Fitting a minibinder to a Pseudomonas DUF3077 protein

How do you cover a greasy stretch of helix without stranding the polar groups around it? The site on this DUF3077 domain-containing protein from Pseudomonas is rich in leucine, isoleucine, valine and alanine, with serine, threonine and glutamine in a neighboring loop. A binder has to suit both kinds of surface while holding its own fold.

The target: MKNSTADFTEGHARKLFCVADDVGTEEALTNATEILSSALQTAYQCAEDPVSTQSPVIMALAQLIENAQALVDAVLERDFPTAK

The starting binder, a helical protein of 94 residues: SLLAKLKKELEESKDPAKKIAIMALITLAALVANGIPKKDIESFLNQFEEKVYKLSDDEELKEHAEFMVEAFEEHEDDEEAIEDIIEYLGIDLN

Backbone model:
Amino acid sequence: MKNSTADFTEGHARKLFCVADDVGTEEALTNATEILSSALQTAYQCAEDPVSTQSPVIMALAQLIENAQALVDAVLERDFPTAK
Amino acid sequence: SLLAKLKKELEESKDPAKKIAIMALITLAALVANGIPKKDIESFLNQFEEKVYKLSDDEELKEHAEFMVEAFEEHEDDEEAIEDIIEYLGIDLN
């Protein structure tokens, strides 16, 4: 139930993540999805960095980011169900 | 926006430990912004810390992962935990 969460986020939970204090909740959540995608792409690029020996931990993090994307997508579908 | 500034910091950082920590931080911030229960956020963090210890020999990265876990344990308010991590990593949000 999306509205109960929004009702209790009187700017507290969204204030830290509010883009310029003038965007709606749906827009902020959509931006989060885009930025998560960017983080995932960066993880893949870092895993290819020849200077880094961190490829195994970066690939593990990428899997965790994918799991996080699934959680975010589920919240968006729950709170903003749209026609397919 | 916070996430956009973190993405910029991620792109500009050349320190491998810091870059990895920022990728995790971006994910934490996105989870908090979406109202994900703290229990699930801590699950992500504990798994991240576990992987760091198992798969990396970078002591700086291990310290970063430990700090991030502790920040969420010490703060009831997830946004305060995010703020502490940002400050710990030296990220300037201007």
């Amino acid at each position: 139930m999306k509205n109960s969460t929004a009702d209790f986020t009187e700017g507290h939970a969204r204030k830290l993540f509010c883009v310029a204090d003038d965007v709606g909740t749906e827009e902020a959540l959509t931006n989060a999805t885009e930025i998560l995608s960017s983080a995932l792409q960066t993880a893949y690029q870092c895993a290819e960095d020849p200077v880094s020996t961190q490829s195994p931990v970066i690939m593990a993090l990428a899997q965790l980011i994918e799991n996080a994307q699934a959680l975010v997508d589920a919240v968006l579908e729950r709170d903003f169900p749209t026609a397919k | 926006s916070l996430l956009a500034k973190l993405k910029k910091e991620l792109e500009e950082s050349k320190d491998p430990a810091k870059k990895i920590a920022i990728m995790a931080l971006i994910t934490l911030a996105a989870l908090v912004a979406n109202g994900i229960p703290k229990k699930d956020i801590e699950s992500f963090l504990n798994q991240f810390e576990e992987k760091v210890y198992k798969l990396s020999d970078d002591e700086e990265l291990k310290e970063h992962a430990e700090f991030m876990v502790e920040a969420f344990e010490e703060h009831e308010d997830d946004e305060e935990a995010i703020e502490d991590i940002i400050e710990y990593l030296g990220i300037d949000l201007n």

None of these binders has been made or tested, and every structure and outcome is a prediction. Each step swaps one or more binder residues in the parent, the best design so far, and is judged against it.

The first step changes Ala30 to Met, Asn34 to Asp and Gln47 to Glu, and the design ranks worse. Met30 reaches beyond target Leu36 to Ala32 and Val72, while Asp34 and Glu47 stay against target Val72 and Leu64. Placing charges beside hydrocarbon may be costly, though the three swaps cannot be separated here.

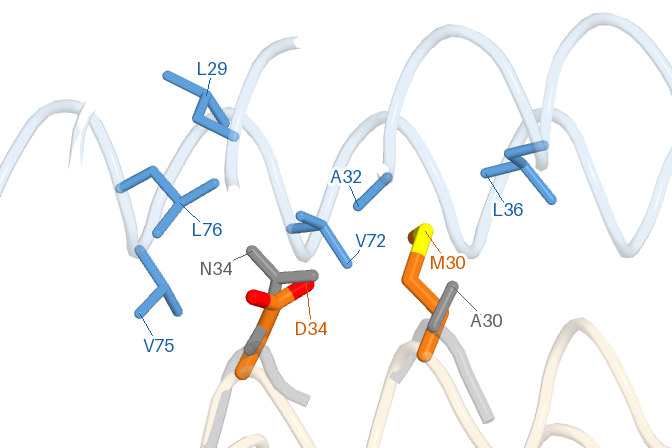
Asn34 to Asp and Ala30 to Met near target Ala32, Leu36 and Val72, with old side chains gray, new ones orange and target residues blue. The close-ups each come from a single predicted structure, whose polar contacts are dashed; the text goes by what most predictions agree on, which may be fewer bonds.

Ile20 to Leu has a negative predicted effect. Isoleucine touches target Gln54 and Ile58, but leucine keeps only Ile58. The two are the same size, so where the side chain branches probably matters.

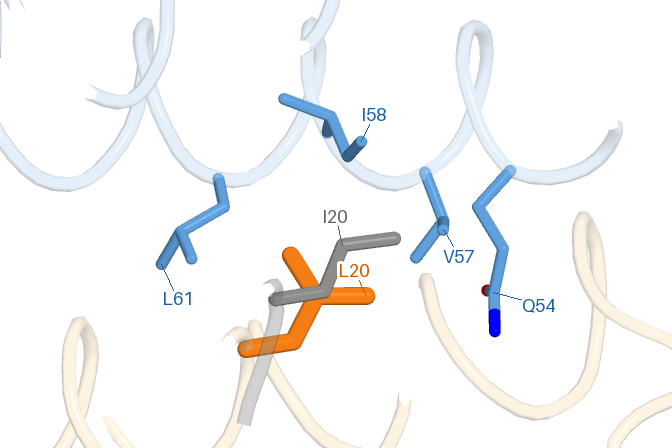
Ile20 to Leu beside target Gln54 and Ile58.

Together, Ala29 to Ile, Phe44 to Tyr and Phe48 to Leu are predicted to be severely damaging. In the parent, Ala29 grazes target Phe17, both phenylalanines rest on target Leu61, and Phe44 also meets Leu64. The variant cannot be placed reliably, so there are no new contacts to explain the loss.

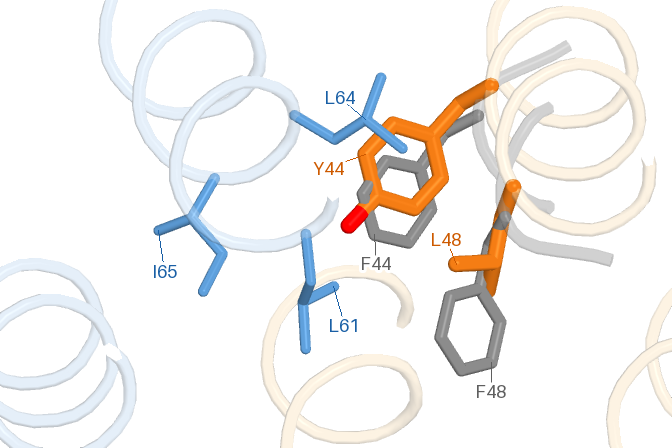
Phe44 to Tyr and Phe48 to Leu, with target Leu61, Leu64 and Ile65.

With Leu10 to Ile, the binder is less likely to bind, by the model. Either residue contacts target Thr42, but binder Leu3 loses target Ala32 and binder Lys19 loses target Cys46. Branching close to the backbone may nudge the first helix out of place.

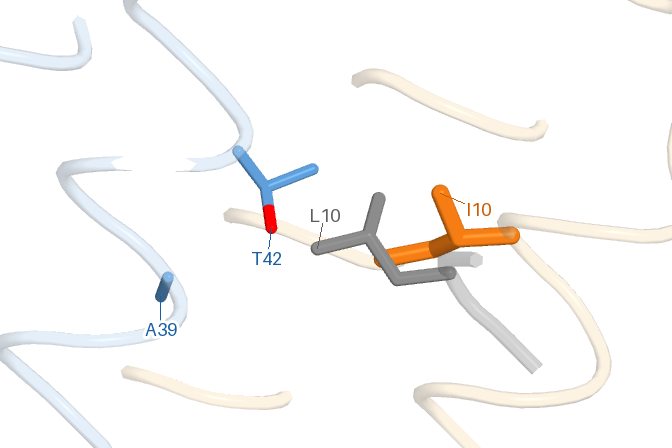
Leu10 to Ile near target Ala39 and Thr42.

Combining Leu10 to Phe, Ile36 to Val and Glu83 to Pro ranks worse. Phe10 adds target Cys46 to Thr42, and Val36 adds target Val72 to Leu71, yet the same Leu3 and Lys19 contacts disappear. Position 83 has no lasting contact either way, though proline could disturb its helix.

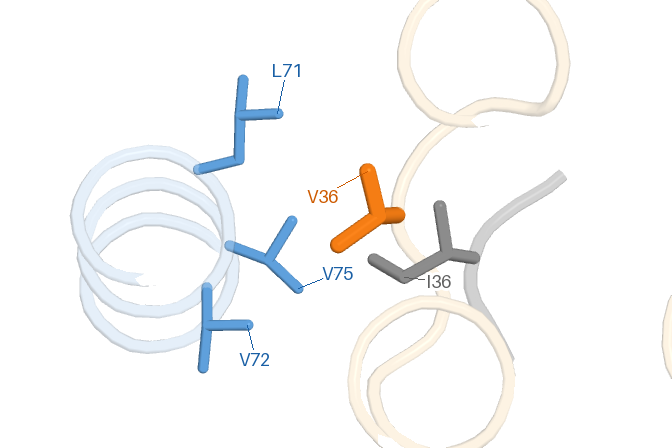
Ile36 to Val by target Leu71, Val72 and Val75.

Lys7 to Val, Ile26 to His and Val52 to Met are predicted to destabilize the complex sharply. The original residues lie against target Ile35 and Ser38, against Ala39, and lightly against Val57, respectively. A polar histidine may suit that surface poorly, but no dependable binding arrangement emerges to check this.

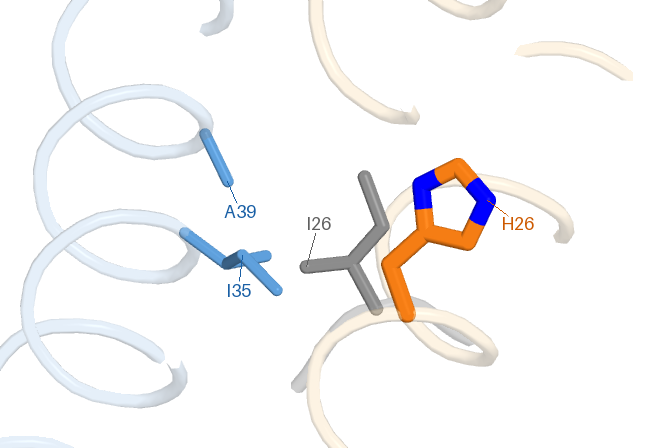
Ile26 to His, with target Ile35 and Ala39.

Asn34 to Ala, on its own, is predicted to be advantageous. Both side chains touch target Val72. A methyl group likely keeps that contact without the cost of stripping water from an amide, which would also fit the earlier result with aspartate. This design becomes the parent.

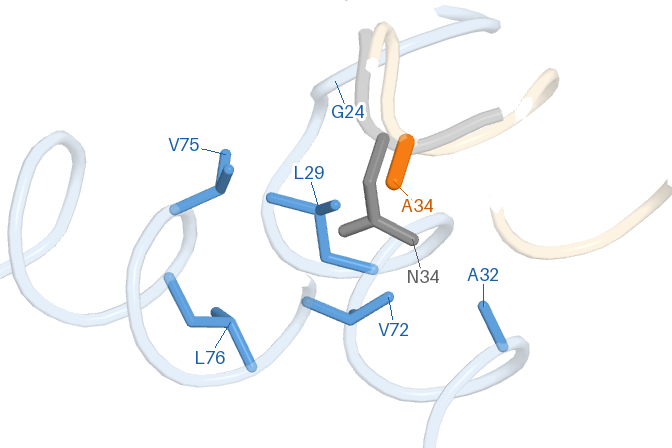
Asn34 to Ala among target Leu29, Val72 and Val75.

Next come Lys7 to Leu, Pro16 to Glu and Leu55 to Lys, and the predicted effect is positive. Leu7 keeps target Ser38 but gives up Ile35. Where proline made no stable contact, Glu16 hydrogen-bonds to target Ser52 and touches Gln54. Lys55 retains target Pro56 and Val57 and adds Ala60, plausibly using its long carbon stem while its charge stays in water. No single swap can take the credit, and all three pass into the new parent.

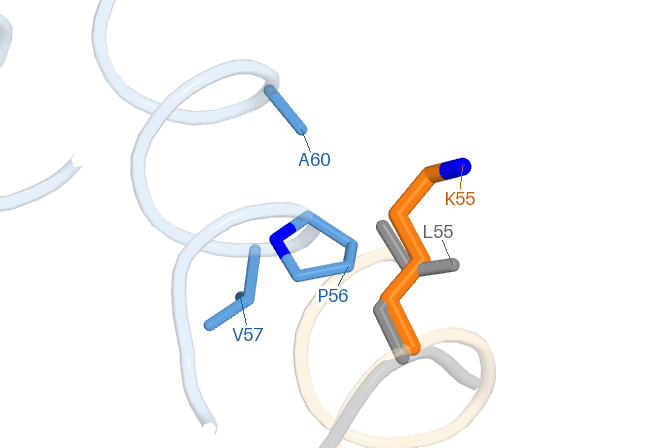
Leu55 to Lys over target Pro56, Val57 and Ala60.

Changing binder Leu61 to Glu ranks worse. The leucine only brushes target Gln54 and Val57. Glutamate settles against Gln54, but binder Phe44 loses the target's own Leu61, and binder Ser56 loses target Val57. The leucine may matter mostly as a support for other interface residues.

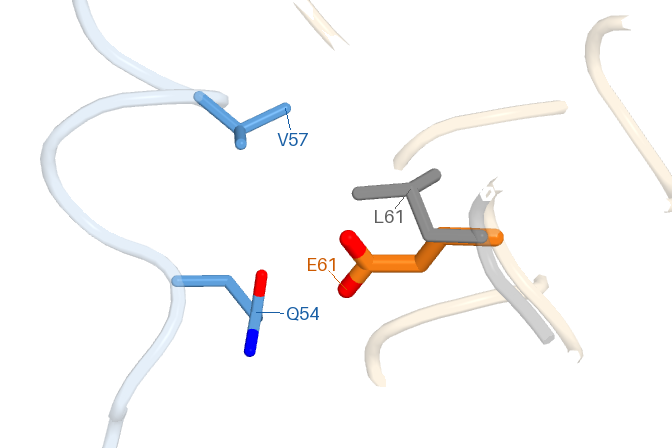
Binder Leu61 to Glu near target Gln54 and Val57.

Leu2 to Val, Leu7 to Arg and Gln47 to Leu make binding less likely, by the model. Position 2 shifts from target Phe17 to Leu16, position 7 shifts from target Ser38 to Ile35, and position 47 stays on target Leu64. These small exchanges do not reveal the cause.

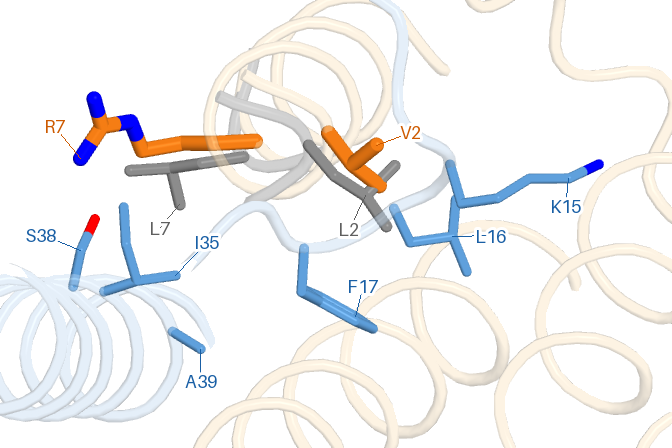
Leu7 to Arg and Leu2 to Val, with target Leu16, Phe17, Ile35 and Ser38.

Ile26 to Met, Ala33 to Leu and Lys51 to Leu are predicted to be tolerated, with little net change. Met26 sits more fully on target Ile35, Ser38 and Ala39, and Leu51 adds target Val57 and Leu64 to Ala60. Leu33 trades target Phe17 for Ala28, Asn31, Ala32 and a backbone hydrogen bond to Gly24. Losses elsewhere, including binder Met23's contact with target Leu61, may cancel these gains. The parent stays.

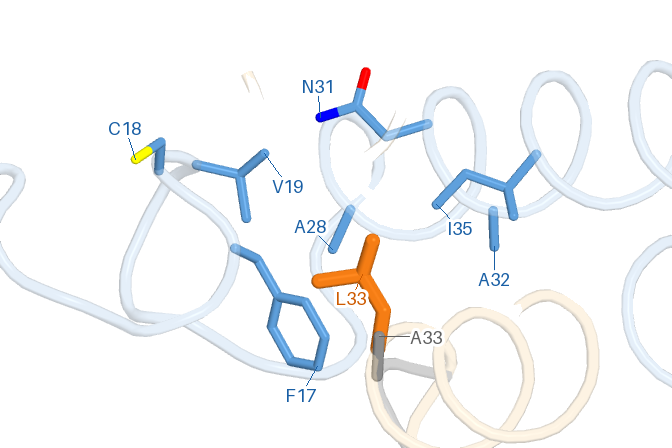
Ala33 to Leu amid target Phe17, Ala28, Asn31 and Ala32.

Binder Leu61 to Arg ranks far worse. Arginine gains a hydrogen bond to target Gln54, but binder Ile20 loses that residue and Phe44 again loses target Leu61. With either charge predicted to hurt, this position seems to need a nonpolar side chain.

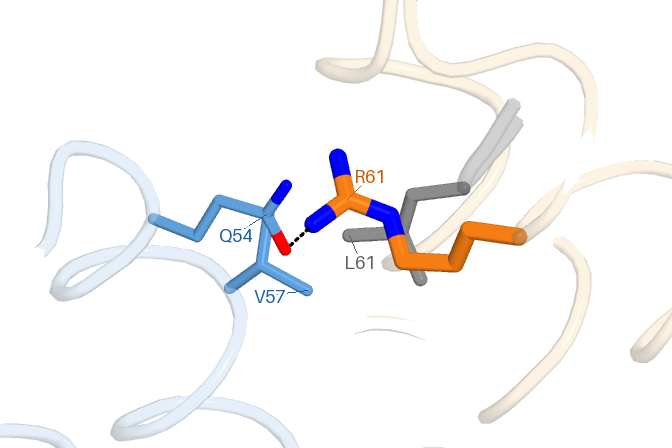
Binder Leu61 to Arg beside target Gln54 and Val57.

Ile36 to Val, now alone, leaves the ranking about level. The shorter side chain lets go of target Leu71, suggesting that this loop contact contributes little. The parent keeps its isoleucine.

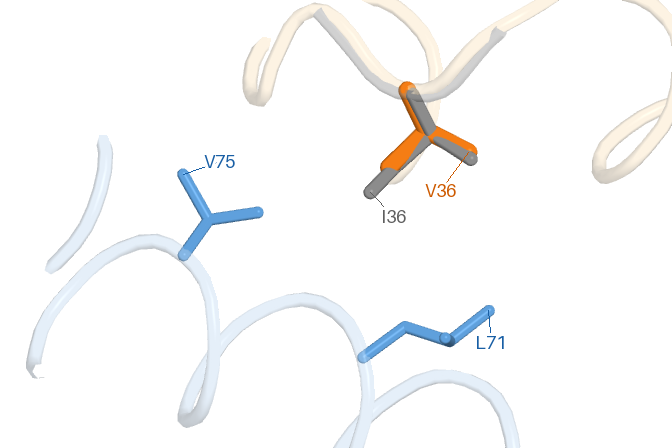
Ile36 to Val near target Leu71 and Val75.

For Glu16 to Gln, Met23 to Val and Phe44 to Tyr, the predicted effect is strongly negative. Gln16 preserves the hydrogen bond to target Ser52. Methionine bridges target Thr42, Ala43 and Leu61, whereas Val23 touches only Leu61 and Ile65. Tyr44 keeps target Leu64 but loses Leu61. Poorer packing in the middle of the site is a plausible cause, though no swap is isolated.

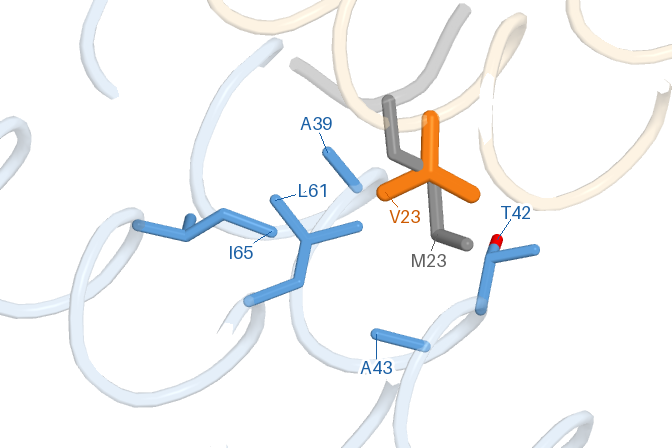
Met23 to Val among target Thr42, Ala43, Leu61 and Ile65.

By itself, Ala30 to Met is predicted to destabilize the complex. Methionine adds target Ala32 and Ile35 to Leu36, but binder Leu3 and Leu7 lose target Ala32 and Ser38. Its bulk appears to crowd the first helix, so more contact at one position need not mean a better fit.

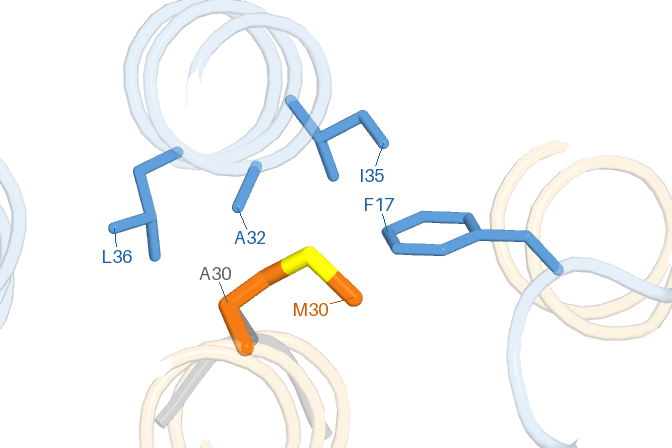
Ala30 to Met against target Ala32, Ile35 and Leu36.

Phe44 to Ile is predicted to be damaging. The ring spans target Leu61 and Leu64, while isoleucine leaves both for Ala68. Being hydrophobic is apparently not enough without the ring's reach and shape.

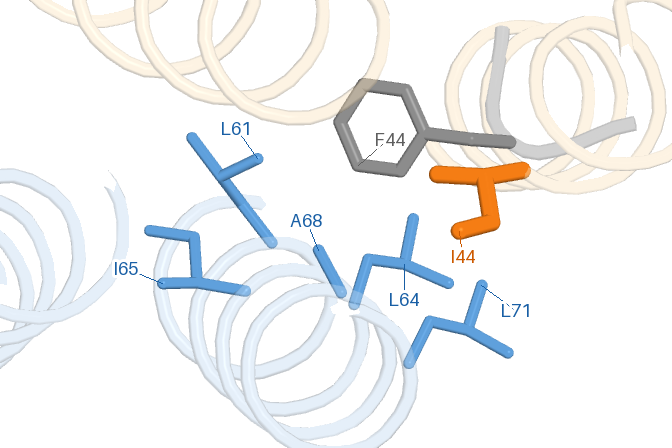
Phe44 to Ile, with target Leu61, Leu64 and Ala68.

A step with Leu10 to Phe, Ala33 to Val and Phe44 to Leu ranks worse. Phe10 stays on target Thr42, and Val33 exchanges target Phe17 for Ala28 and a backbone hydrogen bond to Gly24. Leu44 moves to target Asn67, abandoning the same two leucines as isoleucine did, which may account for part of the drop.

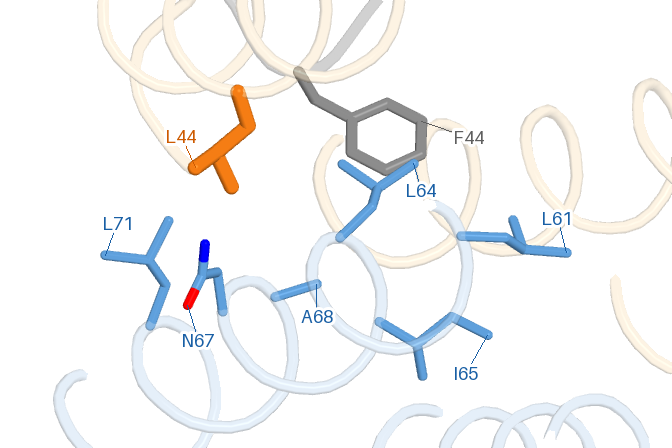
Phe44 to Leu near target Leu61, Leu64 and Asn67.

With Ile20 to Ser, Lys55 to Arg and Ser56 to Gly, the design is far less likely to bind, by the model. Ser20 hydrogen-bonds to target Gln54 but no longer covers Ile58, and Arg55 keeps only target Pro56. Gly56 loses both the serine's hydrogen bond to target Gln54 and its contact with Val57. Together, the swaps seem to loosen this whole end of the interface.

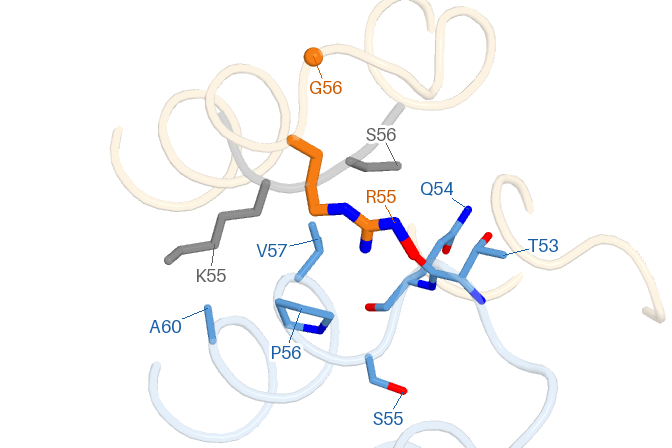
Lys55 to Arg and Ser56 to Gly beside target Gln54, Pro56, Val57 and Ala60.

The best design overall carries Lys7 to Leu, Pro16 to Glu, Asn34 to Ala and Leu55 to Lys. It ranks far better than the start, and its interface is predicted with confidence.

Its sequence: SLLAKLLKELEESKDEAKKIAIMALITLAALVAAGIPKKDIESFLNQFEEKVYKKSDDEELKEHAEFMVEAFEEHEDDEEAIEDIIEYLGIDLN

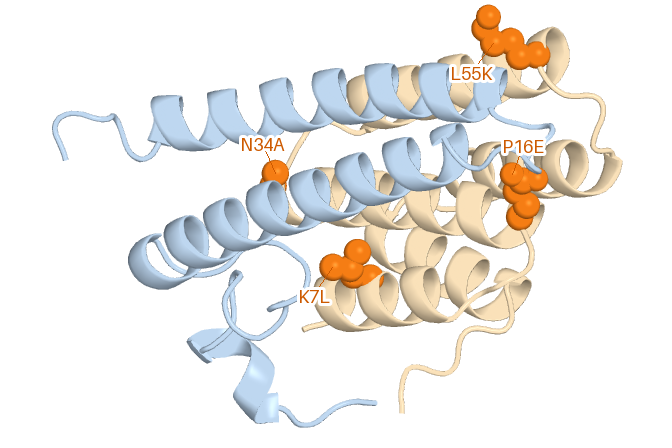
The final complex, with the target pale blue, the binder pale orange and the side chains that differ from the start as orange spheres.

For this target, the predictions favor a nonpolar center with closely matched shapes. Binder Phe44 spans target Leu61 and Leu64, Ile20 meets target Gln54 and Ile58, and Leu10 rests on target Thr42. Even similar hydrophobic replacements rank worse at these positions. Met23 and Phe48 also cover target Leu61, though they are only changed alongside other residues. Small side chains suit binder positions 30 and 34, where alanines face target Leu36 and Val72.

At the polar loop, the favored design hydrogen-bonds from binder Glu16 to target Ser52 and from binder Ser56 to target Gln54, with Lys55 lying across target Pro56, Val57 and Ala60. The predictions argue against charge at binder position 61, extra bulk at 30, an amide at 34, and giving up existing packing to win a new contact.